User: Which surface does the binder cover on this RNA methyltransferase from Actinomycetota?

Target: MAYDEDLAERIRDVVGSARDTSERKMFGGLAFLFGGHMGVVVLGGGGLMIRMAPEAAAALVDDISVAPMVMQGRELDGWLRVSAAAVADEPTLGEWIDRGAGFARSLPPKKPKSATKPAK

Starting binder: MKELTEKEEAEKLAEIFNAFKQMSDDERYDAIKAALKGIDDDDFFGAMVIFSEFAKGEFSEEEREAYLQALVELLSSSHIDSLYDKLVNQ

Predicted starting complex, target first:
Amino acid sequence: MAYDEDLAERIRDVVGSARDTSERKMFGGLAFLFGGHMGVVVLGGGGLMIRMAPEAAAALVDDISVAPMVMQGRELDGWLRVSAAAVADEPTLGEWIDRGAGFARSLPPKKPKSATKPAK
Amino acid sequence: MKELTEKEEAEKLAEIFNAFKQMSDDERYDAIKAALKGIDDDDFFGAMVIFSEFAKGEFSEEEREAYLQALVELLSSSHIDSLYDKLVNQ
């Protein structure tokens, strides 16, 4: 399963090298962390996943380009799927990144985890 | 409870996956959430991505092995034991 590398590069260009940001490869995607928390994720299947407060997420759903993230038939609270078409415009991509980064930075900071756990 | 080797973790996860085949989406979600209670929110998200790919049910043996290994690297031995106890040992 592959994620959209071009979208990831666009996100990387917006995020830059701010000292509280990092990237974490995950199965099926690439996560961007802010203050040690995932705020923006690129997964296979297109588009990006944005973390935010559940109430704020509900207000932004339009069921065309922005939908709740659904897993196992359940909405995953606080995660939105935003289509690649919806963020084709760079300022719009930036606004979505700001939302996810803002939420992640609002949480108590934590150290980014390593890509793998220690060998057993 | 002793820490498992990666091989032991993979073996338990394989049994967990077989148990998942007999469950509805709601049952799987509830079991995962209960077994992983207290897990870091980012790790829960990652686990849900992997489990959702498994729920689709159309993957090669190579893909299945990749899913198992990804969960071994993501979850602690205690998470895996909790899933196993809730789904396999009941």
């Amino acid at each position: 399963m592959a994620y959209d590398e071009d979208l990831a590069e666009r996100i990387r260009d917006v995020v830059g090298s701010a000292r509280d940001t990092s990237e974490r490869k995950m199965f099926g995607g690439l996560a961007f962390l802010f203050g040690g928390h995932m705020g923006v994720v690129v997964l296979g299947g297109g588009g990006l996943m944005i973390r935010m407060a559940p109430e704020a997420a509900a207000a932004l759903v339009d069921d065309i380009s922005v939908a709740p993230m659904v897993m196992q038939g359940r909405e995953l609270d606080g995660w939105l799927r935003v289509s690649a078409a919806a963020v084709a415009d760079e300022p719009t991509l930036g606004e979505w990144i700001d939302r996810g980064a803002g939420f992640a930075r609002s949480l108590p900071p934590k150290k980014p985890k390593s890509a793998t756990k220690p060998a057993k | 409870m002793k820490e498992l080797t990666e091989k032991e973790e993979a073996e338990k996860l394989a049994e967990i996956f077989n148990a998942f085949k007999q469950m509805s989406d709601d049952e799987r979600y509830d079991a995962i959430k209960a077994a992983l209670k207290g897990i870091d929110d980012d790790d829960f998200f990652g686990a849900m991505v992997i489990f959702s790919e498994f729920a689709k049910g159309e993957f090669s043996e190579e893909e299945r092995e990749a899913y198992l290994q990804a969960l071994v690297e993501l979850l602690s031995s205690s998470h895996i034991d909790s899933l196993y106890d809730k789904l396999v040992n009941q």

Model: It covers a hydrophobic patch including target M26, F27, L43, M49, M71, L76 and W79, bordered by Q72 and the basic R24, R51, R74, K110 and K113. All structures here are modeled, and every binding outcome is computed from them rather than measured.

User: What do E3D and D42T do? Binder E3 grazes target K120, while D42 contacts H37 and M38 and forms salt bridges with R51 and K110.

Model: Predicted binding is greatly reduced, and no reliable pose emerges. Losing the charge that pairs with two basic residues is the likelier cause, though neither change appears alone.

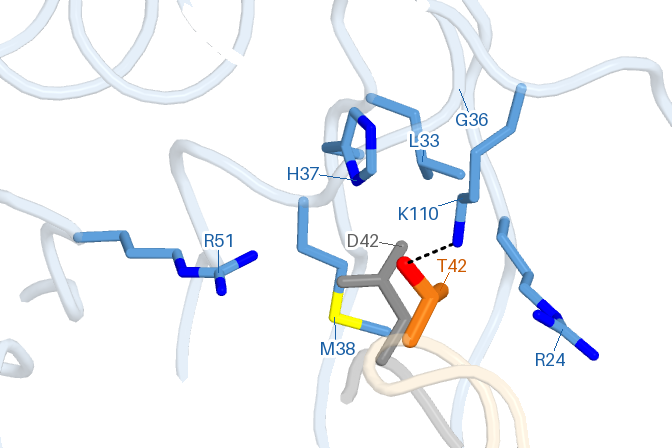
Binder change D42T near target M38, R51 and K110, with the old side chain gray, the new one orange and target residues blue. The close-ups each come from a single predicted structure, whose polar contacts are dashed; the description keeps to bonds found in a majority of the models.

User: And R28L with F45W? Binder R28 hydrogen-bonds to target Q72, and F45 lies against M26, V41, M49, M69, L76 and W79.

Model: This is expected to be a much weaker binder, with uncertain placement. Leucine's side chain cannot hydrogen-bond, and tryptophan may crowd the patch.

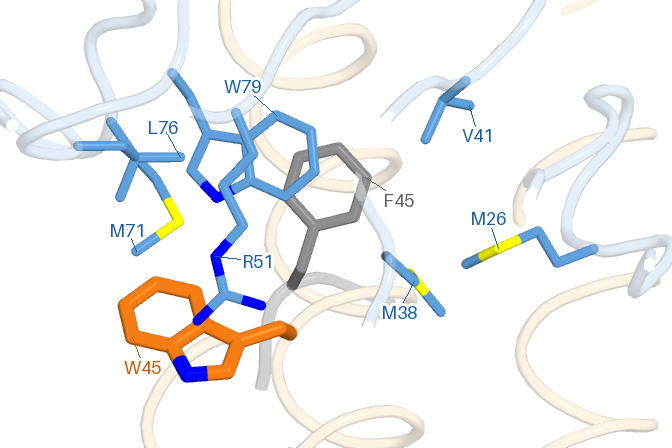
F45W among target M26, V41, L76 and W79.

User: How about A70L and L74F? Binder A70 rests on target F27, and binder L74 brushes R24.

Model: The predicted effect is negative. L70 still meets target F27 and F74 skims M38, but binder F45 loses M69 and V49 loses L43. Extra bulk may shift the neighboring helix.

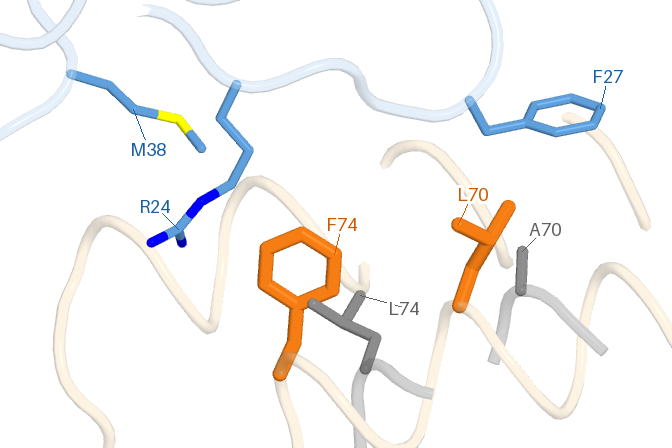
A70L and L74F near target R24, F27 and M38.

User: What about L4H, D40Q, D43N and A55V? Binder D40 pairs with target K110, and D43 with R24 and K113; L4 and A55 just reach K120 and Q72, respectively.

Model: They are predicted to impair binding severely, leaving no dependable pose. Neutralizing two acids that face basic residues is a plausible explanation.

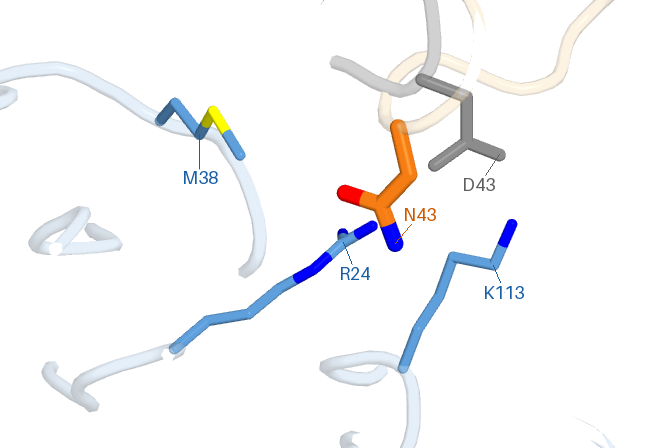
D43N, laid onto the earlier design's pose, near target R24 and K113.

User: Suppose we make Y29F, D41E, F45I and V72A. Binder Y29 lies on target Q72 and R74, D41 pairs with R51, F45 covers the patch, and V72's backbone bonds to K117.

Model: Predicted binding is essentially unchanged, so the start remains the reference, the best design so far. F29 adds target L76, E41 keeps R51 and gains H37, I45 touches M38, L76 and W79, and A72 disengages. Gains and losses may cancel.

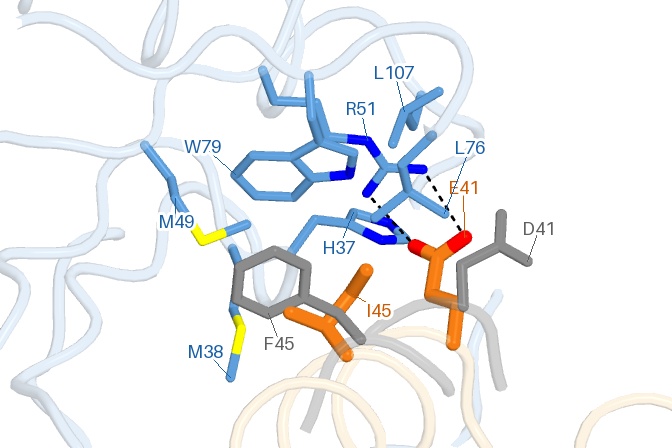
F45I and D41E near target H37, R51, L76 and W79.

User: Where do D26Q and D41T lead? These binder acids form salt bridges with target R74 and R51, respectively.

Model: To a design expected to be a weaker binder. Q26 only leans on R74, and T41 hardly reaches R51. Since glutamate was tolerated at 41, losing that charge may matter.

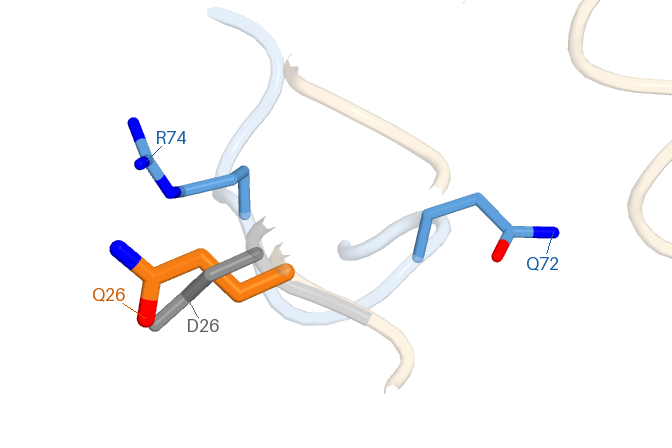
D26Q beside target Q72 and R74.

User: What of D42E, F45M, V49Y and E73R? Binder D42 bridges target R51 and K110, F45 covers the patch, V49 touches M26, L43 and M71, and E73 grazes K117.

Model: Predicted binding is reduced. E42 loses the R51 bridge, and M45 retains only L76 and W79. Y49 spreads across target M26 to G29 and bonds to G44's backbone, apparently without compensating; R73 stays marginal.

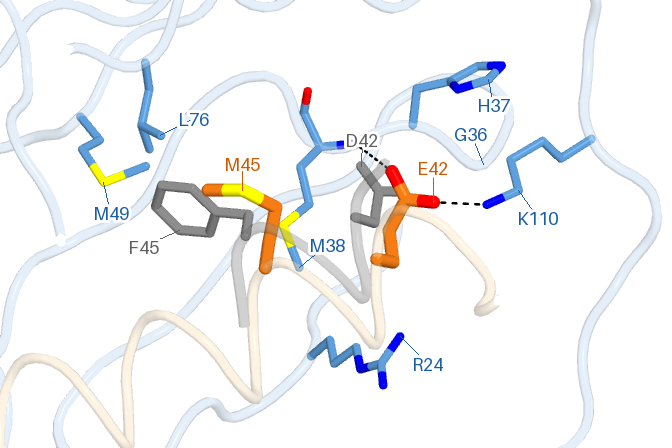
D42E and F45M near target H37, M38, L76 and K110.

User: And R28L with F51A? Binder R28 and the backbone of F51 both hydrogen-bond to target Q72.

Model: The predicted effect is strongly negative, with no trustworthy pose. Both designs containing R28L fare this way, which casts suspicion on it, though alanine at 51 could also loosen the binder's fold.

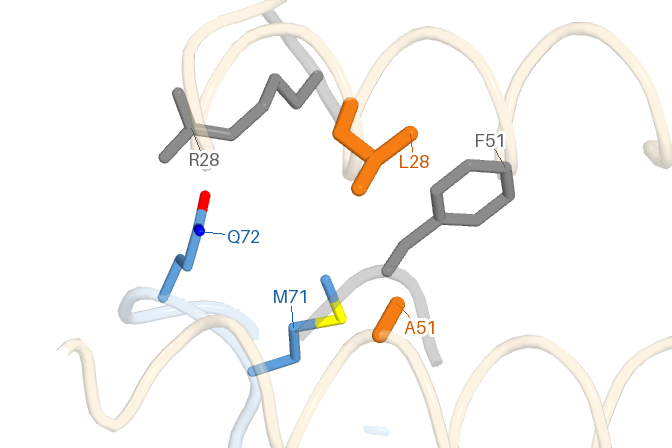
F51A and R28L near target M71 and Q72.

User: How do Y29E and F45Y fare? Binder Y29 rests on target Q72 and R74, and F45 on the hydrophobic patch.

Model: Predicted binding is sharply reduced, and the pose is unresolved. Burying a hydroxyl at 45 may be costly, as may losing the ring at 29.

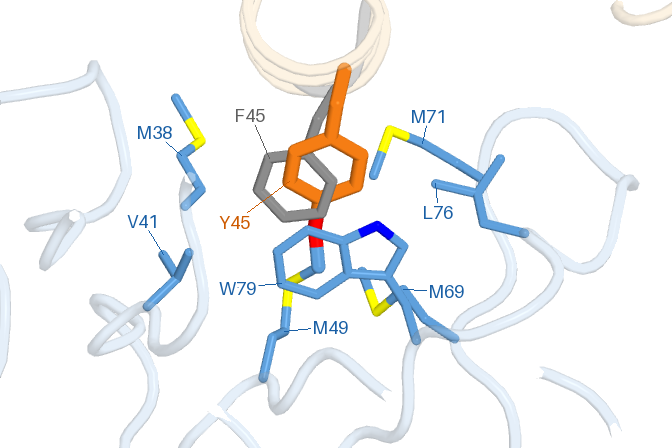
F45Y among target V41, M49, L76 and W79.

User: What happens with D25P and S52E? Binder D25 lies against target Q72, while S52 scarcely reaches M71 and Q72.

Model: The pair is predicted to improve binding and becomes the reference. P25 keeps the Q72 contact, while E52 rests on M71 and hydrogen-bonds to Q72's backbone and side chain. That longer reach probably helps, although binder Y29 and F51 lose Q72 and proline may also contribute.

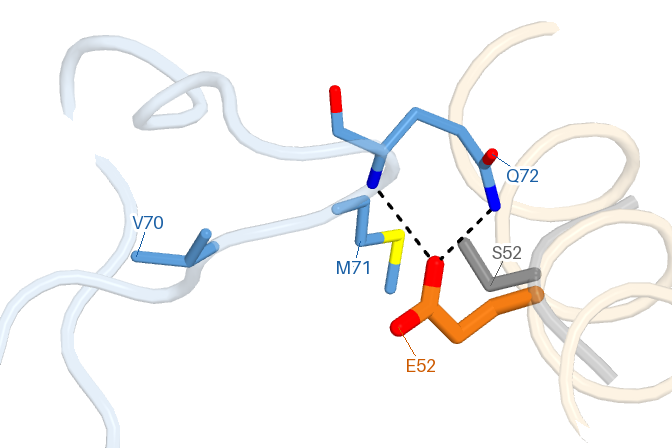
S52E beside target M71 and Q72.

User: What about A70E and L75P? Binder A70 touches target F27, and L75's backbone bonds to K117.

Model: This design is expected to be a weaker binder than the new reference. E70 gains target M26 and a bond to F27's backbone, but P75 disengages and binder D26 loses its R74 bridge. Proline may distort the loop.

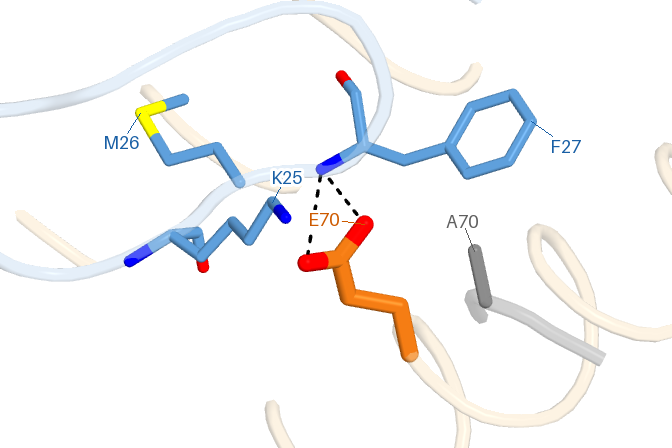
A70E near target M26 and F27.

User: And M48A with A55E? Binder M48 contacts target M71 and Q72, and A55 skims Q72.

Model: They are predicted to impair binding. A48 keeps only M71, E55 remains peripheral, and binder E52 loses a hydrogen bond to Q72. Removing methionine probably loosens packing here.

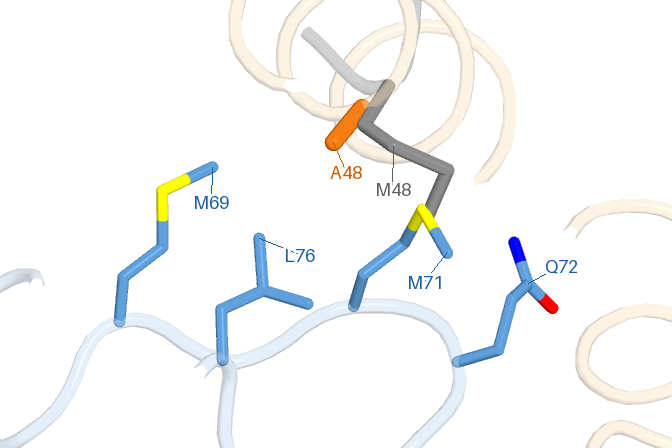
M48A near target M71 and Q72.

User: What follows from Y29F and G46E? Binder Y29 now rests only on target R74, and G46 just brushes M26.

Model: Predicted binding is improved, and both changes enter the reference. F29 touches target Q72, R74 and L76. E46 pairs with R24, lies against M26 and F27, and bonds to F27's backbone. Replacing glycine may also steady the helix.

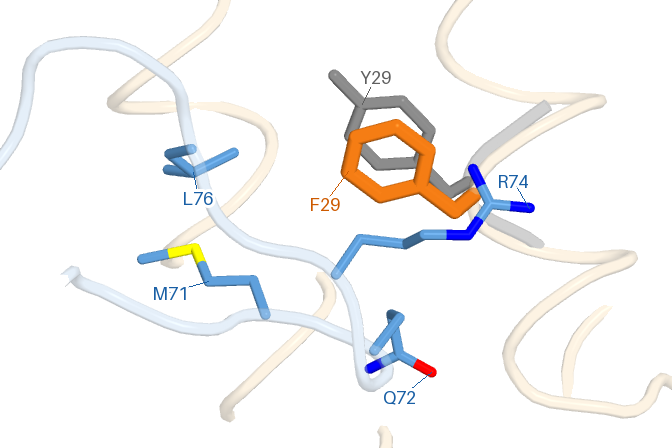
Y29F near target Q72, R74 and L76.

User: How about E52Q and Y67M? Binder E52 engages target M71 and Q72, and Y67 lies on F27.

Model: Predicted binding is about the same, so the reference stands. Both replacements preserve those contacts, suggesting that 52 needs reach and hydrogen bonding more than charge.

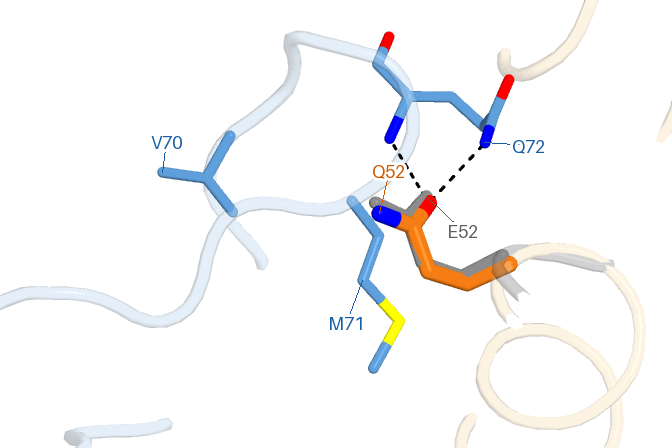
E52Q beside target M71 and Q72.

User: And E6K with E46A? Binder E6 grazes target A119 and K120; E46 engages R24, M26 and F27.

Model: The predicted effect is neutral, and neither is kept. K6 has no steady partner, and A46 only skims R24 and M26. E46's salt bridge thus looks dispensable; the earlier gain may reflect F29 or simply replacing glycine.

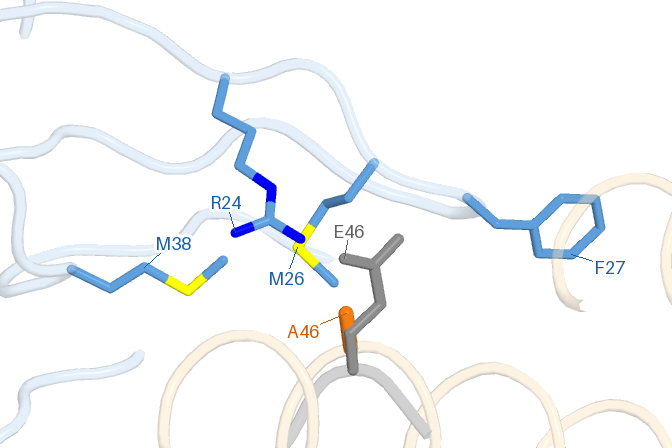
E46A near target R24, M26 and F27.

User: What do D26T, F45V, V49F and E61A do? Binder D26 pairs with target R74, F45 covers the patch, V49 touches F27, and E61 has no steady contact.

Model: The predicted effect is positive, and all four are kept. T26 rests on target G73 and R74 and bonds backbone to backbone with Q72. V45 touches M38 and W79, while F49 spans target M26, G28, L43, M49 and M71; binder F44 gains L76. Shifting the ring from 45 to 49 may fit the patch better, though no change is isolated.

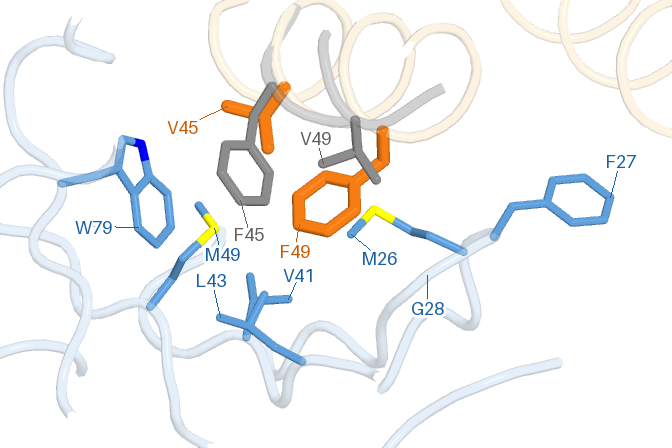
V49F and F45V among target M26, L43, M49 and W79.

User: Which design is best overall, and what does this target want?

Model: That last one, expected to be a much stronger binder than the start: MKELTEKEEAEKLAEIFNAFKQMSPTERFDAIKAALKGIDDDDFVEAMFIFEEFAKGEFSAEEREAYLQALVELLSSSHIDSLYDKLVNQ

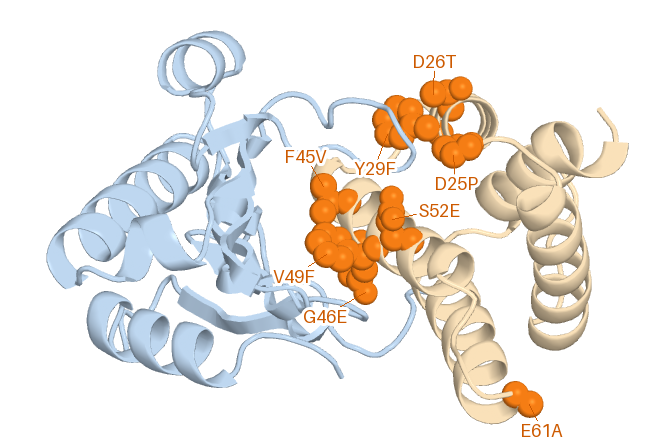
The final complex, with the target pale blue, the binder pale orange and side chains changed from the start as orange spheres.

The predictions favor acids at binder 40 to 43, facing target R51, K110 and K113, with aspartate at 42. They favor hydrophobic side chains on the patch, best as V45, M48 and F49, with F29 against target R74. Target Q72 suits hydrogen bonds from binder R28 and a glutamate or glutamine at 52.

Judging from combined changes, they disfavor neutralizing that acidic run, leucine at 28, tryptophan or tyrosine at 45, trimming M48, and enlarging binder A70 beside target F27.